# Side-chain variation in a minibinder against a DUF3168 protein

The starting design was a 94-residue minibinder that laid a β-sheet across strands and loops of its target, a DUF3168 domain-containing protein from the Rhizobium/Agrobacterium group. All structures and binding outcomes described here were predicted by a model that scored the interface; none was measured.

Target sequence: MEEAVTAFLLADAKLSSLISSRVHWGRLPQTETRPYLILTLASATVDMAQSGRTGWAQSRLQLDGYAESASASKAISMAAFEVLEKARHRQAGVKIHSAIIDTIRDYLPVSTAGAALLYRNSIDLFIWHSR

Starting binder sequence: SLEFIARLDVSPKDKKLLKKIFKLVRKALKDWKNVEITKYDKELGKLTYTAIDPNGKKRKLIVVYFEIDDKPDTYVAVAVLGSKKYFNEKINLN

Predicted complex (target, then binder):
């Protein structure tokens, strides 16, 4: 599932125009150019179909857009959600069936020495997909 | 509502699917009031219902539906209220 999500996100022109290929799972690399997207797989539930690979799963996915303004951070996480919401075809062996937003949160920006304030927008979503 | 579905400019197959989903929603929300469809997005396979829960609070229920096989007559419908899954049902139109 993660590989397919990454492939969908990297293939989207709008998201690439905002963050290039700066899509990461779990944690930020030692260094990263702003802006970027962090993905976290919070949970997964599998519905076992008798026919095996034609079954489906439900996952909770967190999208974190990081940028040097609040509006830019939200634009990133929303663009990522829209890619997944509209990705109704197979990529990397996985079909994404649907996605919906559960919650959206804006975090207080943080400062780092010698850098502009870093804003974070977090979208928690449900995603339904093939196994 | 069934009247809302009847007025939609969609195929008879789509109306049959939406009617089956509506029955699932009514069953799940049997003790709720004013259950109404307020949004329908055919391309995304999404329905939004509003209703008043037993405590008098107005709530929004989102239903997503999708094909689980490459057969156009077999669907899954999942209803979510906030973080709570209300139902998850397989629907066969044949």
């Amino acid at each position: 599932m993660e590989e397919a999500v990454t492939a969908f996100l990297l293939a989207d022109a709008k998201l690439s125009s905002l963050i290039s290929s700066r899509v990461h799972w779990g944690r930020l690399p030692q260094t990263e150019t702003r802006p970027y997207l962090i993905l976290t797989l919070a949970s997964a539930t599998v519905d076992m179909a008798q026919s095996g690979r034609t079954g489906w799963a439900q996952s909770r996915l967190q999208l974190d857009g990081y940028a040097e303004s609040a509006s830019a951070s939200k634009a990133i996480s929303m663009a990522a959600f829209e890619v997944l919401e509209k990705a109704r075809h197979r990529q990397a062996g996985v079909k994404i069936h649907s996605a919906i937003i559960d919650t959206i949160r804006d975090y207080l920006p943080v400062s780092t020495a010698g850098a502009a304030l870093l804003y974070r927008n977090s979208i928690d979503l449900f995603i339904w997909h093939s196994r | 509502s069934l009247e809302f579905i009847a007025r939609l400019d969609v195929s008879p197959k789509d109306k049959k699917l939406l009617k089956k989903i509506f029955k699932l929603v009514r069953k799940a929300l049997k003790d709720w009031k004013n259950v109404e469809i307020t949004k329908y997005d055919k391309e995304l396979g999404k329905l939004t219902y509003t209703a008043i829960d037993p405590n008098g609070k107005k709530r929004k229920l989102i239903v997503v539906y999708f094909e689980i096989d490459d057969k156009p007559d077999t669907y899954v419908a999942v209803a979510v209220l906030g973080s709570k899954k209300y139902f998850n049902e397989k629907i066969n139109l044949n």

Binder residues Ile62, Val64, Phe66, Val76, Val78 and Val80 covered a largely hydrophobic target patch built around Trp56, Ile100, Phe126 and Trp128. Beside it, binder Leu44 rested on a target helix, while binder Lys46 formed a salt bridge with target Glu85 and a hydrogen bond to the backbone of target Ala99. Each candidate was made by mutating the best binder so far, called the template, and was compared with it.

(1) The first candidate changed lysine 85, a strand residue that only grazed target Gln58, to isoleucine. Computed binding went up, and the mutation was kept. Ile85 packed against target Gln58 and Phe126, probably extending the hydrophobic contact enough to outweigh a lost hydrogen bond between binder Asn88 and target Asp47.

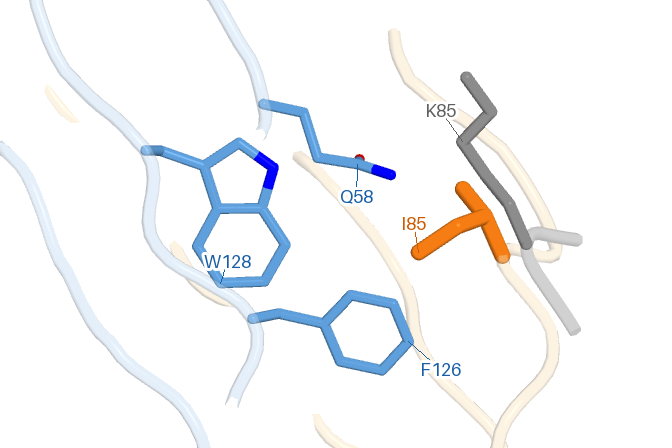
Lysine 85 to isoleucine near target Gln58, Phe126 and Trp128, with the old side chain gray, the new one orange and target residues blue. Throughout, dashed lines are the polar contacts of just the one model drawn; a bond that most other predictions lack is treated as absent in the text.

(2) Valine 76 to leucine was combined with glutamate 89 to glutamine and lysine 90 to threonine. Val76 had rested on target Trp56, while Glu89 brushed target Gln50 and Lys90 brushed target Ser51 and Thr54. The candidate was inferior by the score. Leu76 still reached the tryptophan, but the other new residues made no lasting contact, and binder Lys46 lost its hydrogen bond to target Ala99. No single mutation could be blamed.

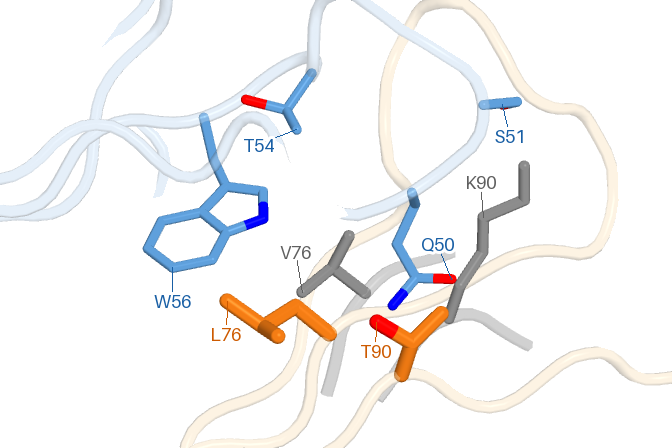
Valine 76 to leucine and lysine 90 to threonine, with target Gln50, Ser51, Thr54 and Trp56.

(3) Isoleucine 62 to threonine and asparagine 88 to glutamine altered residues lying against target Ile100 and Trp56, respectively. By the model, this candidate was more likely to bind, and it became the template. Thr62 retained its contact, while Gln88 hydrogen-bonded to target Trp56, Gln58 and Trp128. Glutamine's extra methylene may have brought its amide within reach of these partners, although the mutation was not tested alone.

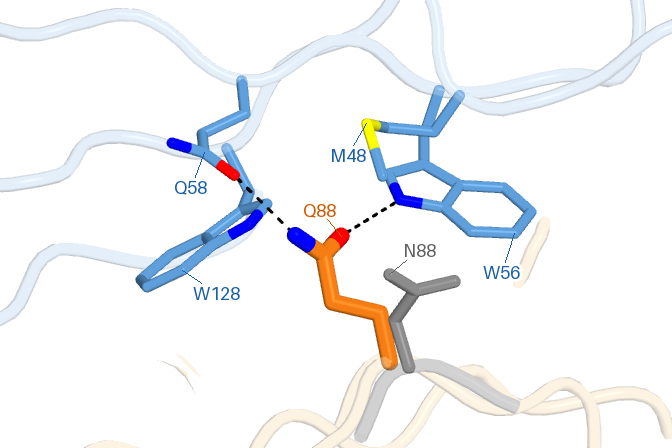
Asparagine 88 to glutamine, with target Met48, Trp56, Gln58 and Trp128.

(4) Lysine 71, a loop residue in contact with target Thr54, was changed to glutamine. Computed binding was essentially unchanged, so lysine stayed. Gln71 only skimmed target Thr54 and Gly55, suggesting that this peripheral contact mattered little.

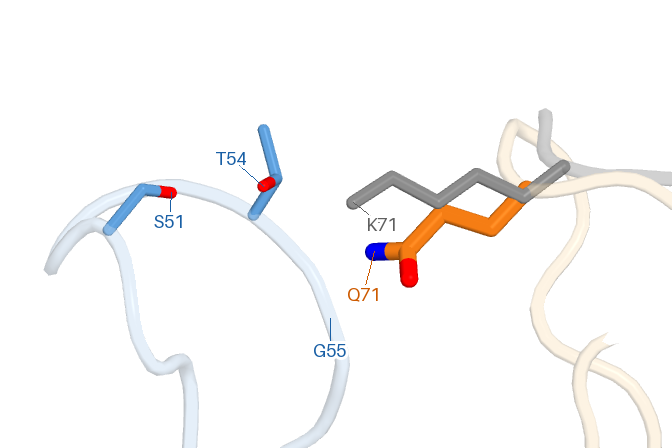
Lysine 71 to glutamine, with target Ser51, Thr54 and Gly55.

(5) Aspartate 69 to glutamate lengthened a loop side chain that formed a salt bridge with target Lys95. The mutation was computed to be unfavorable. Glu69 paired with target Arg90 instead, and binder Ile68 came off target Trp56. The longer acid may have shifted the loop despite preserving its charge.

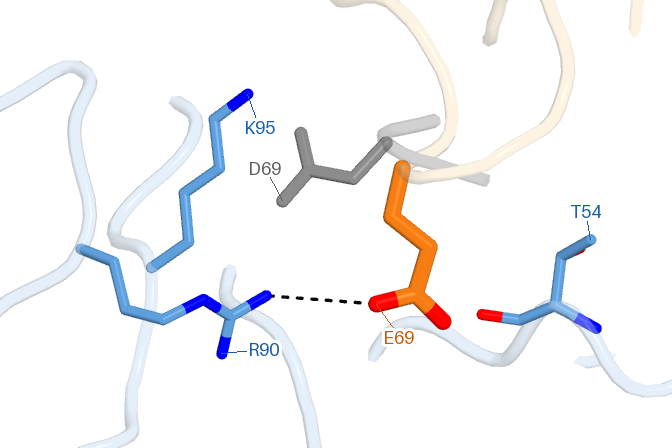
Aspartate 69 to glutamate, with target Thr54, Arg90 and Lys95.

(6) Phenylalanine 66 to proline was paired with isoleucine 85 to leucine. Phe66 had touched target Trp56, His97 and Trp128, and Ile85 had touched target Phe126. Computed binding fell sharply, and the model could not place the binder reliably. Proline removes both the aromatic ring and a backbone NH from the strand, making it the likelier cause, though leucine may have contributed.

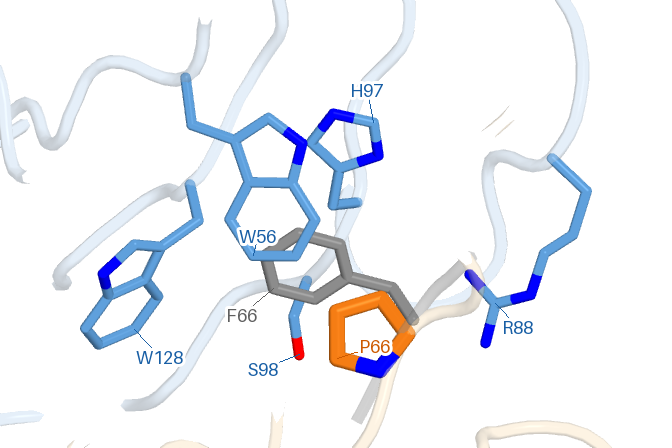
Phenylalanine 66 to proline, with target Trp56, Arg88, His97, Ser98 and Trp128.

(7) The next candidate carried isoleucine 68 to valine and valine 80 to isoleucine. Ile68 had contacted target Thr54 and Trp56, while Val80 sat among target Ile100, Phe126 and Trp128. The pair was far inferior by the score. Val68 lost target Trp56, Ile80 lost target Ile100, and binder Ile85 and Gln88 also gave up contacts. Shortening one side chain and enlarging the other apparently disturbed a close fit.

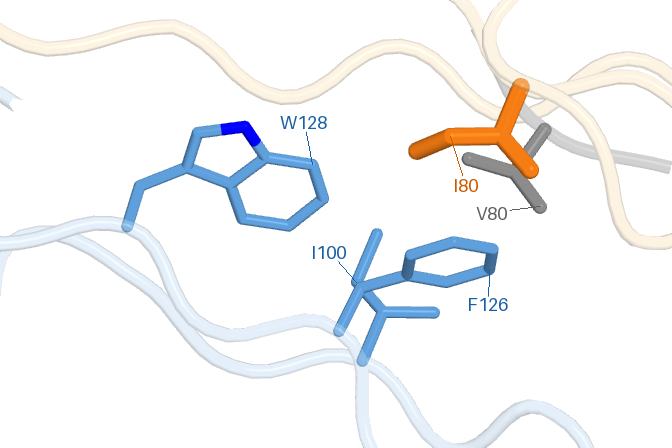
Valine 80 to isoleucine, with target Ile100, Phe126 and Trp128.

(8) Threonine 38 to valine, glutamate 43 to aspartate and valine 64 to alanine were introduced together. Thr38 had no stable target contact, Glu43 lightly touched target Arg88, and Val64 lay against target Ser98, Ile100 and Trp128. Computed binding rose, and all three were carried forward. The Asp43 backbone hydrogen-bonded to target Arg88 and His89, Ala64 made only light contact, and Val38 remained unengaged. Binder Lys46 gained packing against target Glu85, although binder Gln88 lost its bonds to target Trp56 and Gln58. A smaller residue at position 64 may have let the sheet settle differently, but its effect was not isolated.

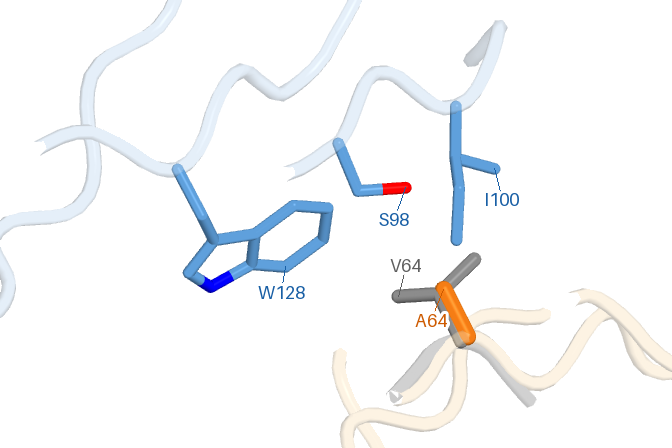
Valine 64 to alanine, with target Ser98, Ile100 and Trp128.

(9) Leucine 44, which leaned on target Glu85 and Lys86 and bonded through its backbone to target Arg88, was changed to lysine. The model judged this candidate less likely to bind. Lys44 kept the backbone bond and gained a salt bridge with target Glu85, but lost contact with target Lys86. An ion pair so close to other positive charges was probably poor compensation for leucine's nonpolar packing.

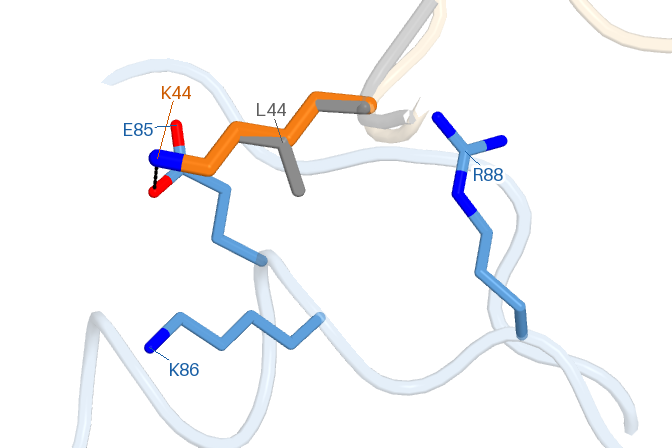
Leucine 44 to lysine, with target Glu85, Lys86 and Arg88.

(10) Alanine 64 to proline replaced a strand residue in slight contact with target Ser98 and Ile100. It was computed to be strongly unfavorable. Pro64 packed against target Ile100, and the mixed gains and losses elsewhere did not explain so large a decline. Proline may have strained the strand.

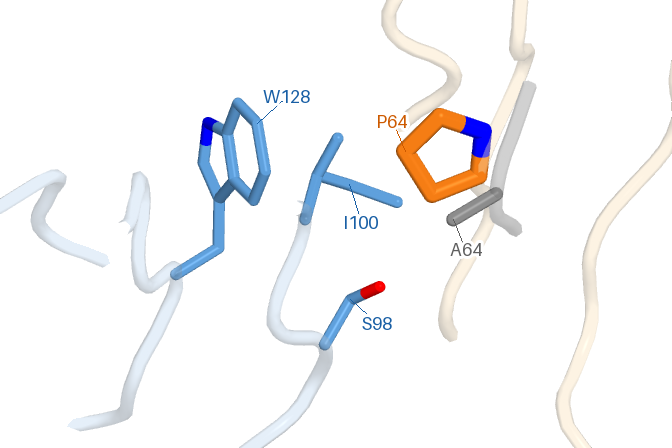
Alanine 64 to proline, with target Ser98, Ile100 and Trp128.

(11) Lysine 46 to arginine accompanied valine 80 to alanine. Lys46 had linked target Glu85 and Ala99, and Val80 had contacted target Ile100, Phe126 and Trp128. Computed binding dropped steeply. Arg46 preserved both polar links and added a hydrogen bond to target Ser98, whereas Ala80 reached only target Ile100. Lost contact with the aromatic rings therefore seemed the more plausible cause.

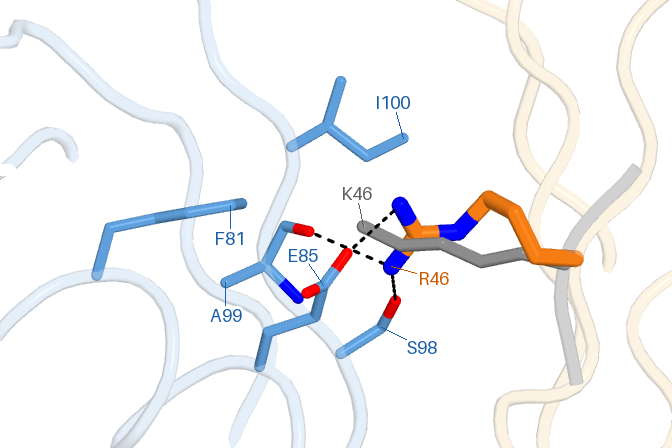
Lysine 46 to arginine, with target Phe81, Glu85, Ser98, Ala99 and Ile100.

(12) Lysine 46 to tyrosine and aspartate 69 to isoleucine replaced the charged partners of target Glu85 and Lys95, respectively. By the model, the candidate was much less likely to bind, and no dependable arrangement of the complex emerged. Neither new side chain could form a salt bridge, which may have left the binder poorly oriented.

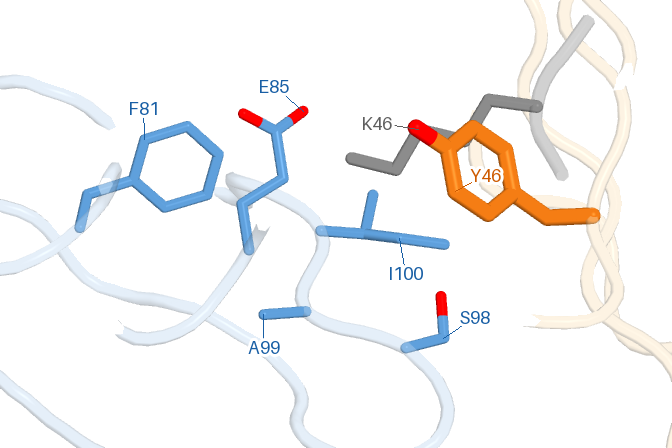
Lysine 46 to tyrosine, with target Phe81, Glu85, Ser98, Ala99 and Ile100.

(13) Valine 78 to tyrosine, isoleucine 85 to glutamate and lysine 90 to tyrosine were tried together. Val78 had rested on target Trp128 and Ile85 on target Gln58 and Phe126, while Lys90 grazed target Trp56. The result was markedly inferior by the score. Each new residue formed hydrogen bonds: Tyr78 to target Ser98, Glu85 to target Gln58, and Tyr90 to target Asp47 and Trp56. These apparently could not offset the packing lost at binder positions 68, 80 and 85.

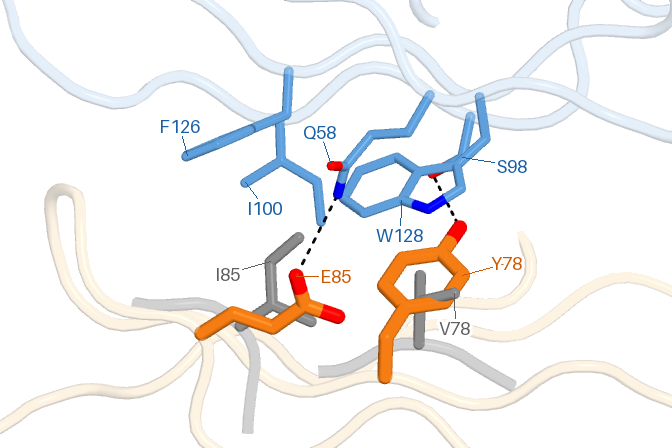
Valine 78 to tyrosine and isoleucine 85 to glutamate, with target Gln58, Ser98, Ile100, Phe126 and Trp128.

(14) This candidate combined lysine 46 to glutamate, valine 80 to isoleucine and glycine 82 to leucine. Lys46 had paired with target Glu85, Val80 had sat on the hydrophobic patch, and Gly82 had skirted target Asp102 and Phe126. Computed binding went far down, and the binder's placement became uncertain. Repulsion between binder Glu46 and target Glu85 was one plausible cause, and crowding by the enlarged residues another.

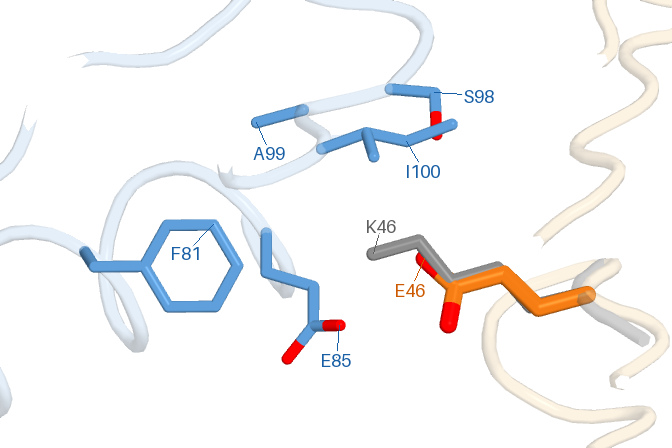
Lysine 46 to glutamate, overlaid on the template's pose, with target Phe81, Glu85, Ser98, Ala99 and Ile100.

(15) Aspartate 43 to glutamate and threonine 62 to isoleucine restored two starting residues. The Asp43 backbone had bonded to target Arg88 and His89, and Thr62 had touched target Ile100. The candidate was about equal by the score, and the template was retained. Both restored residues made the same contacts as those they replaced, hinting that the gains in candidates 3 and 8 came from the accompanying mutations.

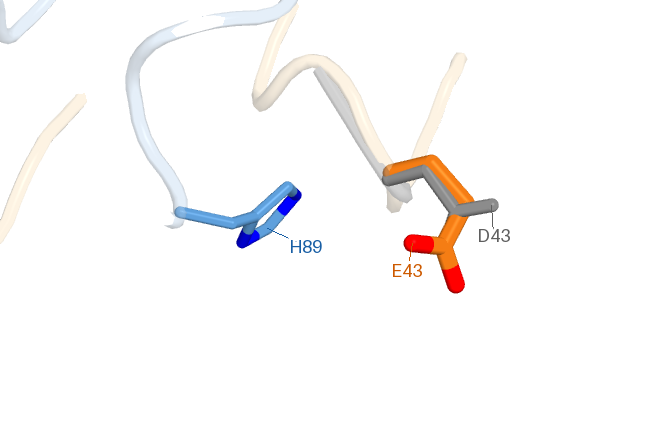
Aspartate 43 to glutamate, with target His89.

(16) Valine 78, which lay against target Trp128, was changed to tyrosine on its own. Computed binding went down. Tyr78 hydrogen-bonded to target Ser98 and packed against target Ile100 and Trp128, but binder Ile68, Val80 and Ile85 each lost a contact. The bulky ring probably displaced its neighbors. The decline was milder than in candidate 13, suggesting that the other mutations there had added to the cost.

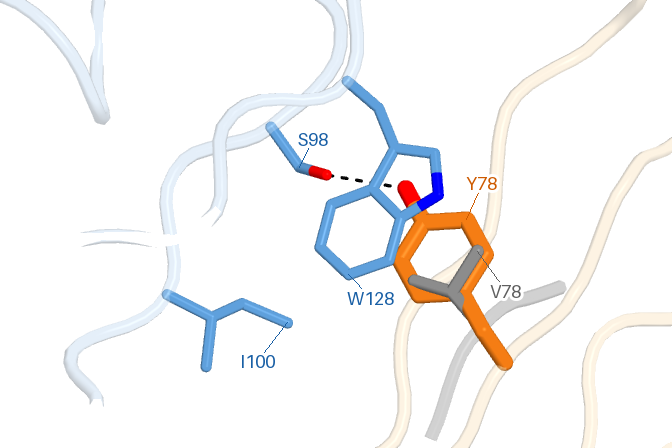
Valine 78 to tyrosine, with target Ser98, Ile100 and Trp128.

The best design was candidate 8, which differed from the start by carrying Val38, Asp43, Thr62, Ala64, Ile85 and Gln88. It was far superior to the starting design by the score, and its interface was predicted with confidence.

Final binder sequence: SLEFIARLDVSPKDKKLLKKIFKLVRKALKDWKNVEIVKYDKDLGKLTYTAIDPNGKKRKLTVAYFEIDDKPDTYVAVAVLGSKIYFQEKINLN

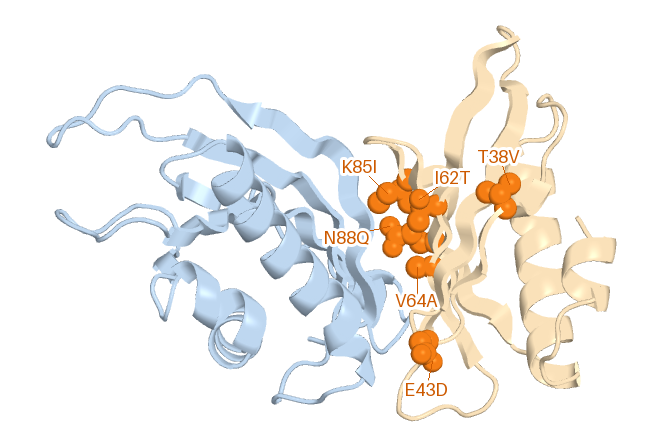
The final complex, with the target pale blue, the binder pale orange and side chains that differ from the start as orange spheres.

The predictions favored a closely fitted hydrophobic face over target Trp56, Ile100, Phe126 and Trp128. On the binder, this meant an aromatic ring at position 66, compact valines at 76, 78 and 80, and isoleucines at 68 and 85. Around that face, the preferred design placed nonpolar Leu44 against the target helix, a positive charge at 46 for target Glu85, a short acid at 69 for target Lys95, and glutamine at 88 to bond with target Trp128. Alanine was accommodated at binder position 64, and positions 43, 62 and 71 tolerated the alternatives tried. The model disfavored lysine at 44, a longer acid at 69, tyrosine at 78 and proline in the contacting strand, as well as every combination that resized Val80 or removed the positive charge at 46. Added hydrogen bonds or salt bridges did not raise predicted binding when they came at the expense of packing by binder Leu44 or Val80.